# Side-chain swaps in a minibinder against D,D-heptose 1,7-bisphosphate phosphatase

The starting design was a 73-residue minibinder set against D,D-heptose 1,7-bisphosphate phosphatase from a Gemmatimonadota bacterium. All structures and binding effects described here were computed, not measured.

Target sequence: MSARRPAVLLDRDGTLNENLPQGVTRAGEFVPIPGAFEAVGRLTAAGWPVSVITNQSGISKGIVTREIVEAVHARCRELAAAHGGRFDAFYYADDLPGSGAPRRKPRPGMILEAAADHGYDLFRSYLVGDSSRDLLAARAAGCTPVLVLTGRGREALAAEGPAPEHVFEDLAAAVDWILARRS

Starting binder: MSEEEEDERELKYVFEIPVKQNGEEREMYYPAKDKDELKKLLADYYDLLKKFHDDGDIEFPEGFFEEVEKLLK

Predicted complex (target, then binder):
């Protein structure tokens, strides 16, 4: 029917790697969450395209460089490749919190860009993340929001408002569920 | 105050767009703190949204792009 394909979009900090209060500001601070890159491999093996959607305001705060962010993303590609996984792209927004910038989650700009660039079917796609920003950005773009309890996920689950519909302990569990739905 | 709270605190507008995909009713929406933010979002992504529509991926409501163009003038 549609030429577009469903995708799994991933938050980075708190979903693929351990979340830090100031973010990952140098390559040595990057710590993969157990099972996360194996889960990317499972998505790839099942034919799901994967892209990363991440806020990186540390760039505008001057505490991380674009060069370091790109090095972290190269490391992500290496870790995924060890499990047969691939990423289509990494989208990151350097906008400051509270700026209202269309690219910065909870606004949907990066998700719309990824769908246009890679031919994703937004209404059959998922955004998996650890924060309310991820859930809101997914809804804004028409994707299915998926909360993981790694990173800040328990805070997001405890927040006031409608309870998230799809909540899992980590990315590996979320991927189990995604793959079971469309096997 | 957390970054999440800063990003969400002043969202006063939710621009809900009823759309269709393959004949099914769907919704998209765009949060913004004010009309200027909404205009910026629509200006930045007008061509992308128009392409989704013209390619038949997402059917936007009749008159939608005309209304957006009026907003951007």
């Amino acid at each position: 029917m549609s030429a577009r394909r469903p995708a799994v979009l991933l938050d980075r900090d708190g979903t693929l790697n351990e979340n830090l209060p100031q973010g990952v500001t140098r390559a040595g601070e990057f710590v993969p969450i157990p099972g996360a890159f194996e889960a990317v491999g499972r998505l790839t093996a099942a034919g799901w395209p994967v892209s990363v959607i991440t806020n990186q305001s540390g760039i505008s705060k001057g505490i991380v460089t674009r060069e370091i962010v790109e090095a972290v993303h190269a490391r992500c590609r290496e870790l995924a490749a060890a499990h047969g996984g691939r990423f289509d792209a990494f989208y990151y927004a350097d906008d400051l919190p509270g700026s209202g910038a269309p690219r910065r989650k909870p606004r949907p700009g990066m998700i719309l860009e990824a769908a246009a660039d890679h031919g994703y079917d937004l209404f059959r796609s998922y955004l998996v993340g650890d924060s309310s920003r991820d859930l809101l950005a997914a809804r804004a773009a028409g994707c299915t929001p998926v909360l993981v309890l790694t990173g800040r996920g328990r805070e997001a689950l405890a927040a006031e408002g409608p309870a998230p519909e799809h909540v899992f302990e980590d990315l590996a569990a979320a991927v189990d569920w995604i793959l079971a739905r469309r096997s | 105050m957390s970054e999440e709270e800063e990003d969400e605190r002043e969202l006063k507008y939710v621009f809900e767009i009823p759309v269709k995909q393959n004949g099914e009713e769907r919704e998209m929406y765009y949060p913004a703190k004010d009309k200027d933010e909404l205009k910026k979002l629509l200006a930045d992504y007008y061509d992308l949204l128009k392409k989704f529509h013209d390619d038949g991926d997402i059917e936007f409501p009749e008159g939608f792009f005309e209304e957006v163009e009026k907003l951007l003038k």

On the binder's first helix, E3 and D7 formed salt bridges with target R104 and R133. Its two strands covered target F123, while its second helix lay across target P102, P108, L112 and A116. In the following loop, binder D57 paired with target R4.

## Mutant 1

E3->Y + L41->M scored below the starting design and was dropped. Tyrosine gave up E3's salt bridges to target K61, R104 and R133, while methionine traded packing on target P102 for R107. Lost charge, aromatic bulk or shifted packing could each have contributed.

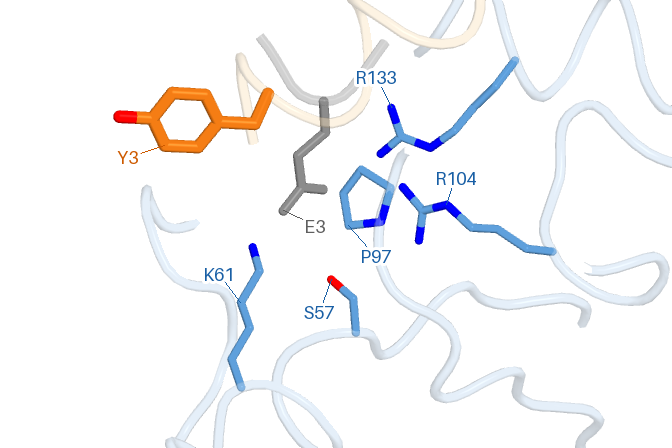
E3->Y near target K61, R104 and R133, with the old side chain gray, the new one orange and target residues blue. Only one of the repeated predictions is pictured each time, with dashes for its possible hydrogen bonds; the text counts only contacts that most of the models share.

## Mutant 2

R26->K + P31->E gave a predicted gain and became the current lead. Lysine still rested on target F123. Position 31 exchanged packing on target A140 for a backbone hydrogen bond to target R107, and binder Y45 gained one to the backbone of target P102. Neither swap could be credited alone.

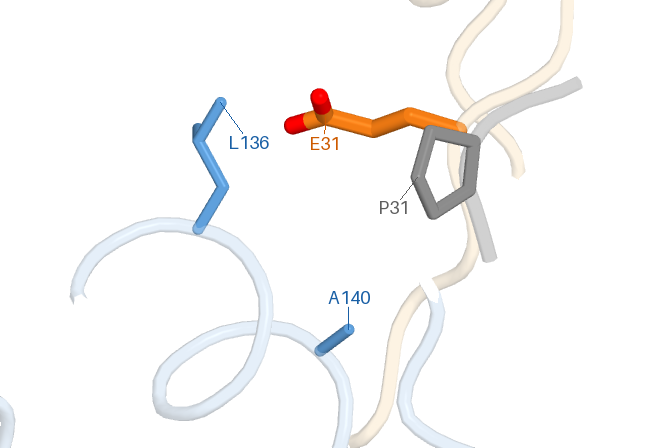
P31->E beside target L136 and A140.

## Mutant 3

E6->I + K26->I + I58->M was predicted to be very harmful and was discarded. Binder K26 and I58 had both leaned on target F123. The mutant could not be placed reliably on the target, leaving no contacts to explain the loss.

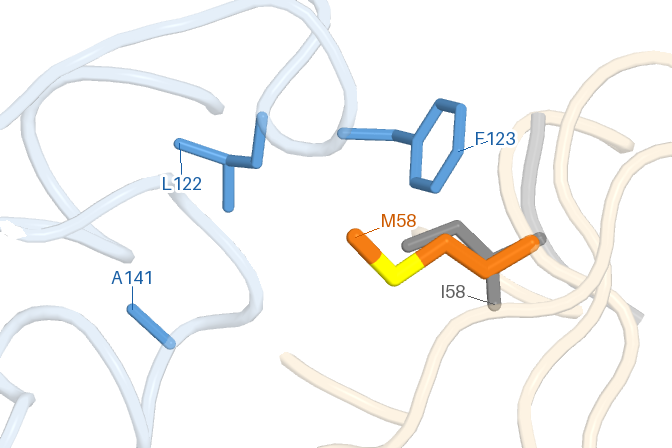
I58->M beside target L122, F123 and A141.

## Mutant 4

L11->Q + Y29->T scored about level with the current lead, which stayed. Glutamine lost leucine's packing on target P106, and threonine only grazed target R139, where tyrosine had rested. Both contacts appeared dispensable here.

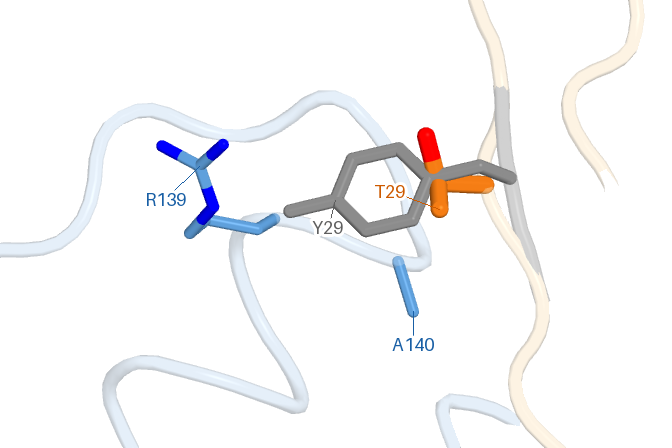
Y29->T near target R139 and A140.

## Mutant 5

E4->D + D57->Q was predicted to be harmless but was not adopted. The shorter acid traded a hydrogen bond to target S131 for a salt bridge to target R133. Glutamine lost the bridge to target R4 but hydrogen-bonded to the target backbone at Y120 and L122. These exchanges may have balanced.

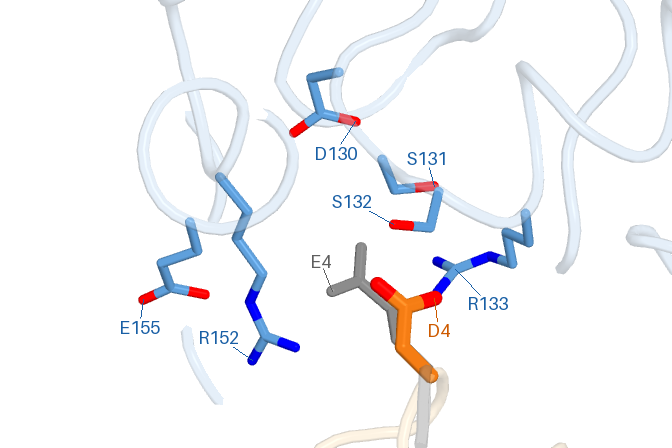
E4->D among target S131, S132, R133 and R152.

## Mutant 6

With Q21->H, predicted binding was stronger, and the swap was kept. Histidine preserved the hydrogen bond to target D121 and the contact with target F123, while adding packing against D121. Its flat, polar ring probably fitted this site more snugly than a flexible amide.

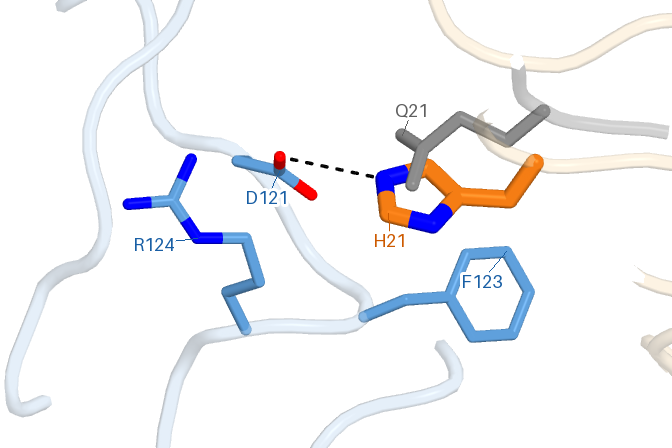
Q21->H beside target D121, F123 and R124.

## Mutant 7

D57->A left predicted binding essentially unchanged, so the current lead stood. Alanine still touched target R4 but lost the salt bridge to it and a hydrogen bond to target S2. Relief of repulsion from nearby target D121 may have compensated.

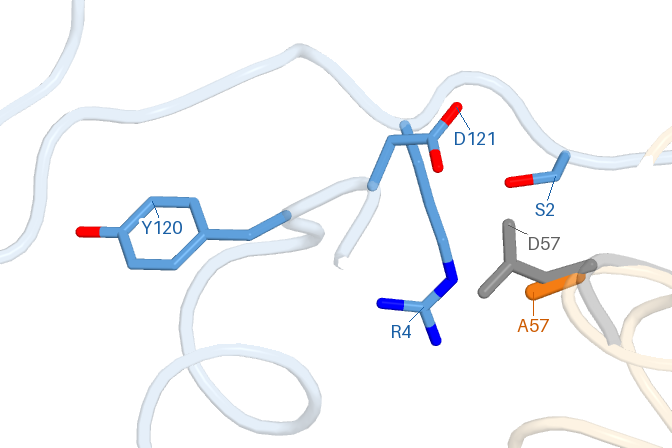
D57->A near target S2, R4 and D121.

## Mutant 8

E31->P + D57->S was predicted to be neutral and was not retained. Proline lost the backbone hydrogen bond to target R107, and serine replaced the salt bridge to target R4 with a hydrogen bond. Neither lost interaction seemed essential.

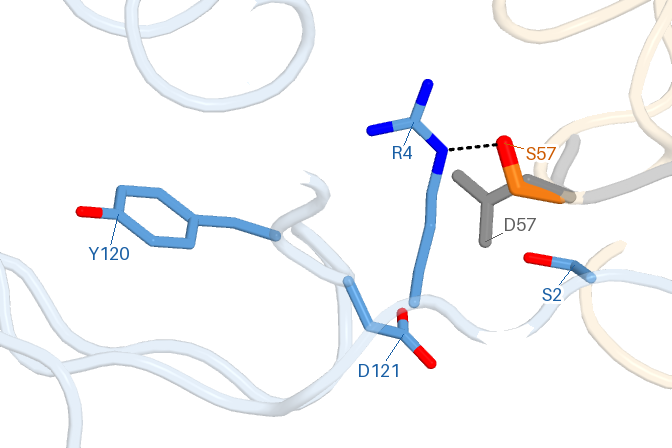
D57->S near target S2, R4 and D121.

## Mutant 9

E10->Q + E31->A scored about the same as the current lead and was set aside. Glutamine added hydrogen bonds to target G98 and R107 without evident benefit. Alanine kept position 31's backbone bond to target R107, which therefore did not require glutamate.

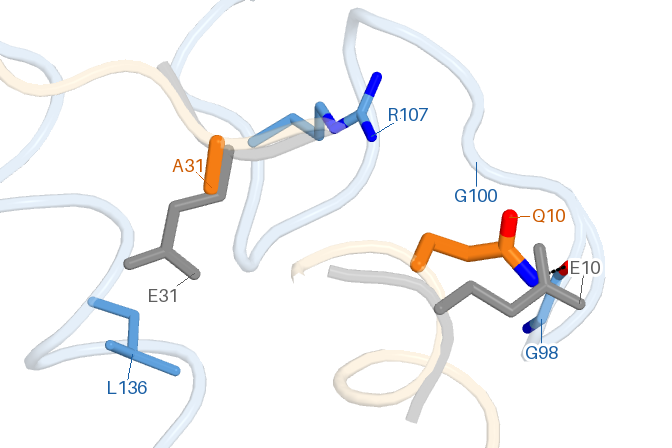
E10->Q + E31->A with target G98, R107 and L136.

## Mutant 10

E8->L + L48->Y was predicted to stabilize the complex and was carried forward. Position 8 moved from target L136 onto P106 and R133, while tyrosine kept contact with target L112 and E113 and also reached A116. Better nonpolar packing at either site may have outweighed binder E3's lost bridge to target R133.

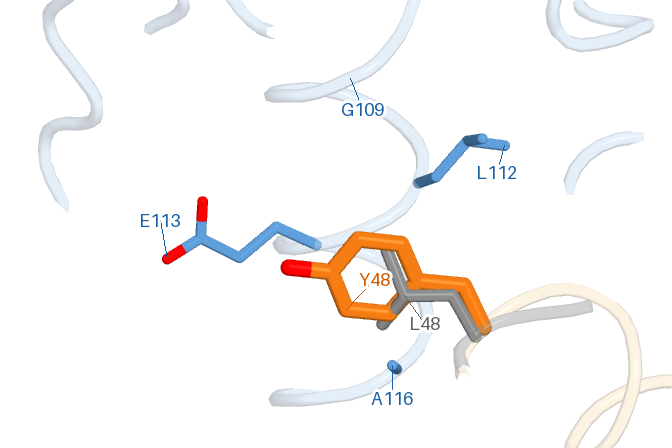
L48->Y against target L112, E113 and A116.

## Mutant 11

E3->P + D44->S brought no clear predicted change, and the current lead remained. Serine touched target P102 as aspartate had. Proline stayed on target P97 but lost the salt bridges to target K61 and R104, suggesting that lost charge alone might not explain mutant 1.

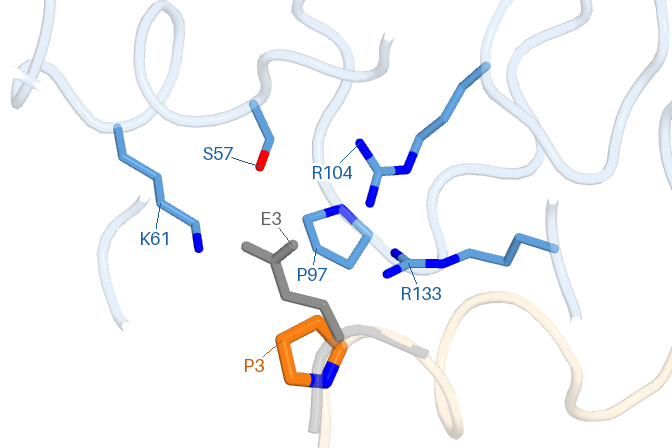
E3->P near target K61, P97 and R104.

## Mutant 12

E27->R + Y29->K scored above the current lead and replaced it. Arginine only brushed the target, but K29 formed backbone-to-backbone hydrogen bonds with target R139 and A140. Farther away, binder E4 gained a salt bridge to target R152. A better-seated strand was a plausible cause, though either swap could have produced it.

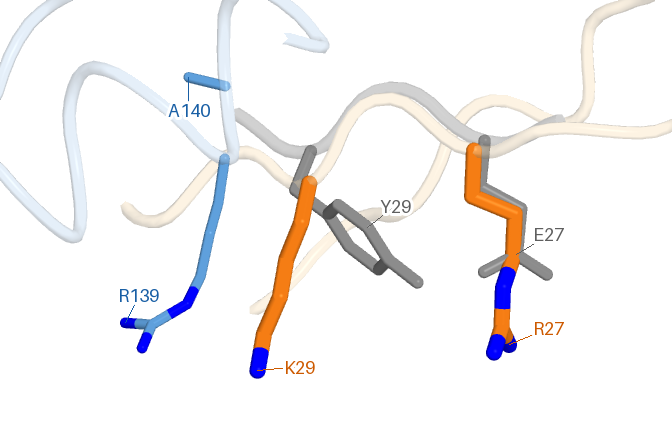
E27->R + Y29->K beside target R139 and A140.

## Mutant 13

M28->L + E31->P + E37->D was predicted to be helpful, and all three swaps were kept. Leucine held on to target F123 but released A140 and A141. Proline gave up the backbone bond to target R107, while aspartate preserved the salt bridge to it. These contacts did not explain the gain.

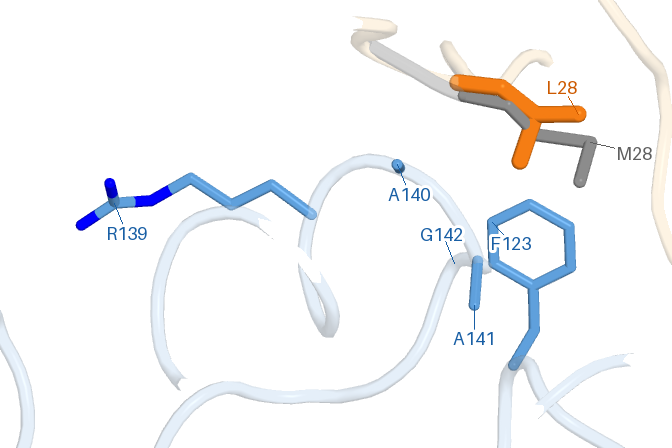
M28->L among target F123, A140 and A141.

## Mutant 14

With E4->L + D37->K, predicted binding was far weaker, and the current lead was retained. Leucine lost hydrogen bonds to target S132 and the salt bridge to target R152. Lysine reversed the charge that had paired with target R107 and found no stable partner. Removing acids from this basic surface probably drove the loss, in unknown shares.

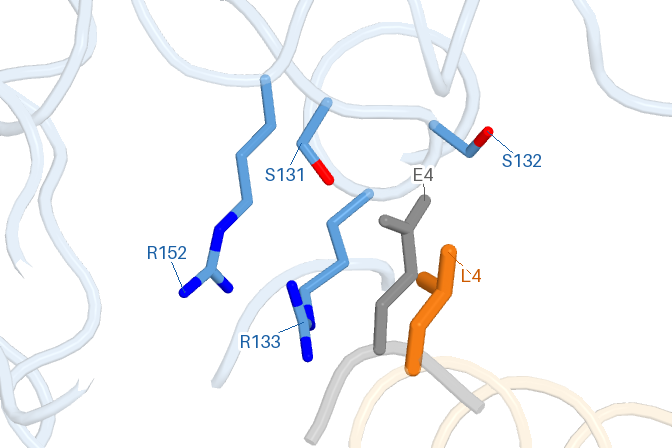
E4->L near target S132, R133 and R152.

## Mutant 15

D7->L + L28->F + D55->N produced a large predicted loss and was rejected. Leucine could not reproduce D7's salt bridges to target R104 and R133 or its hydrogen bond to the backbone of target G98. Asparagine lost the bridge to target R4, while phenylalanine added packing on target L122 and A141. The broken polar network seemed the likeliest cause, although no swap was isolated.

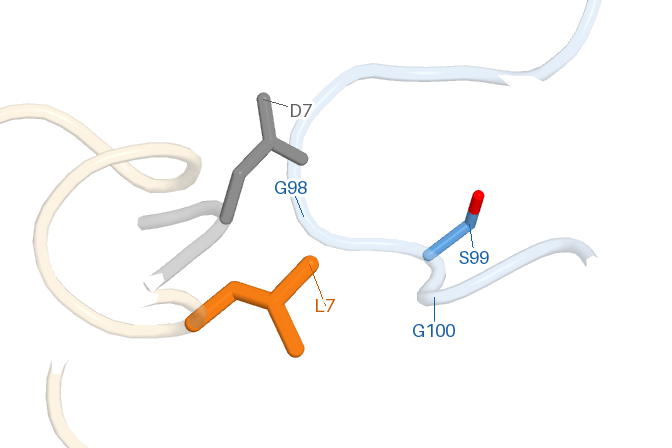
D7->L near target G98, S99 and G100, with the old binder laid onto the new pose.

## The final design and what the target favors

Mutant 13 was the best design, with predicted binding far stronger than at the start. It carried E8->L + Q21->H + R26->K + E27->R + M28->L + Y29->K + E37->D + L48->Y, with position 31 back at proline.

Final binder: MSEEEEDLRELKYVFEIPVKHNGEEKRLKYPAKDKDDLKKLLADYYDYLKKFHDDGDIEFPEGFFEEVEKLLK

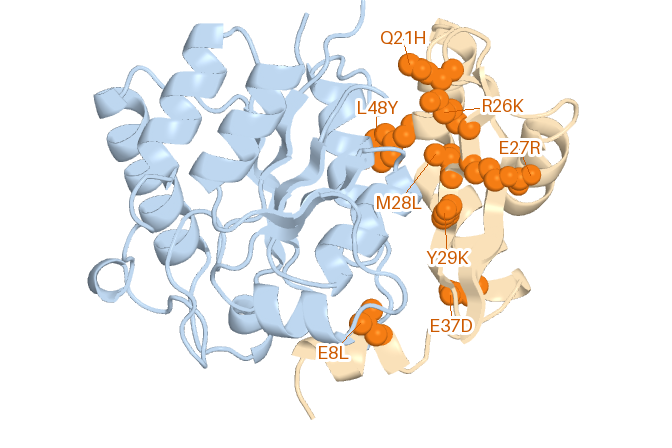
The final complex, with the target pale blue, the binder pale orange and side chains changed from the start as orange spheres.

The predictions favored binder acids facing target arginines: E4 at R152, D7 at R104 and R133, D37 or E37 at R107, and D55 at R4. Around target F123, they favored histidine at binder position 21, alongside packing from V19, K26, L28 and I58. Binder L8 supplied nonpolar contact with target P106, the aromatic Y45, Y48 and F52 covered the target helix around L112, and K29 bonded through its backbone. Binder positions 3, 31 and 57 tolerated small uncharged residues.

The predictions argued against hydrophobic replacements for binder E4 or D7, a positive charge at 37, and the combined changes at 6, 26 and 58. Each warning came from grouped swaps, so the cost of any single one remained uncertain.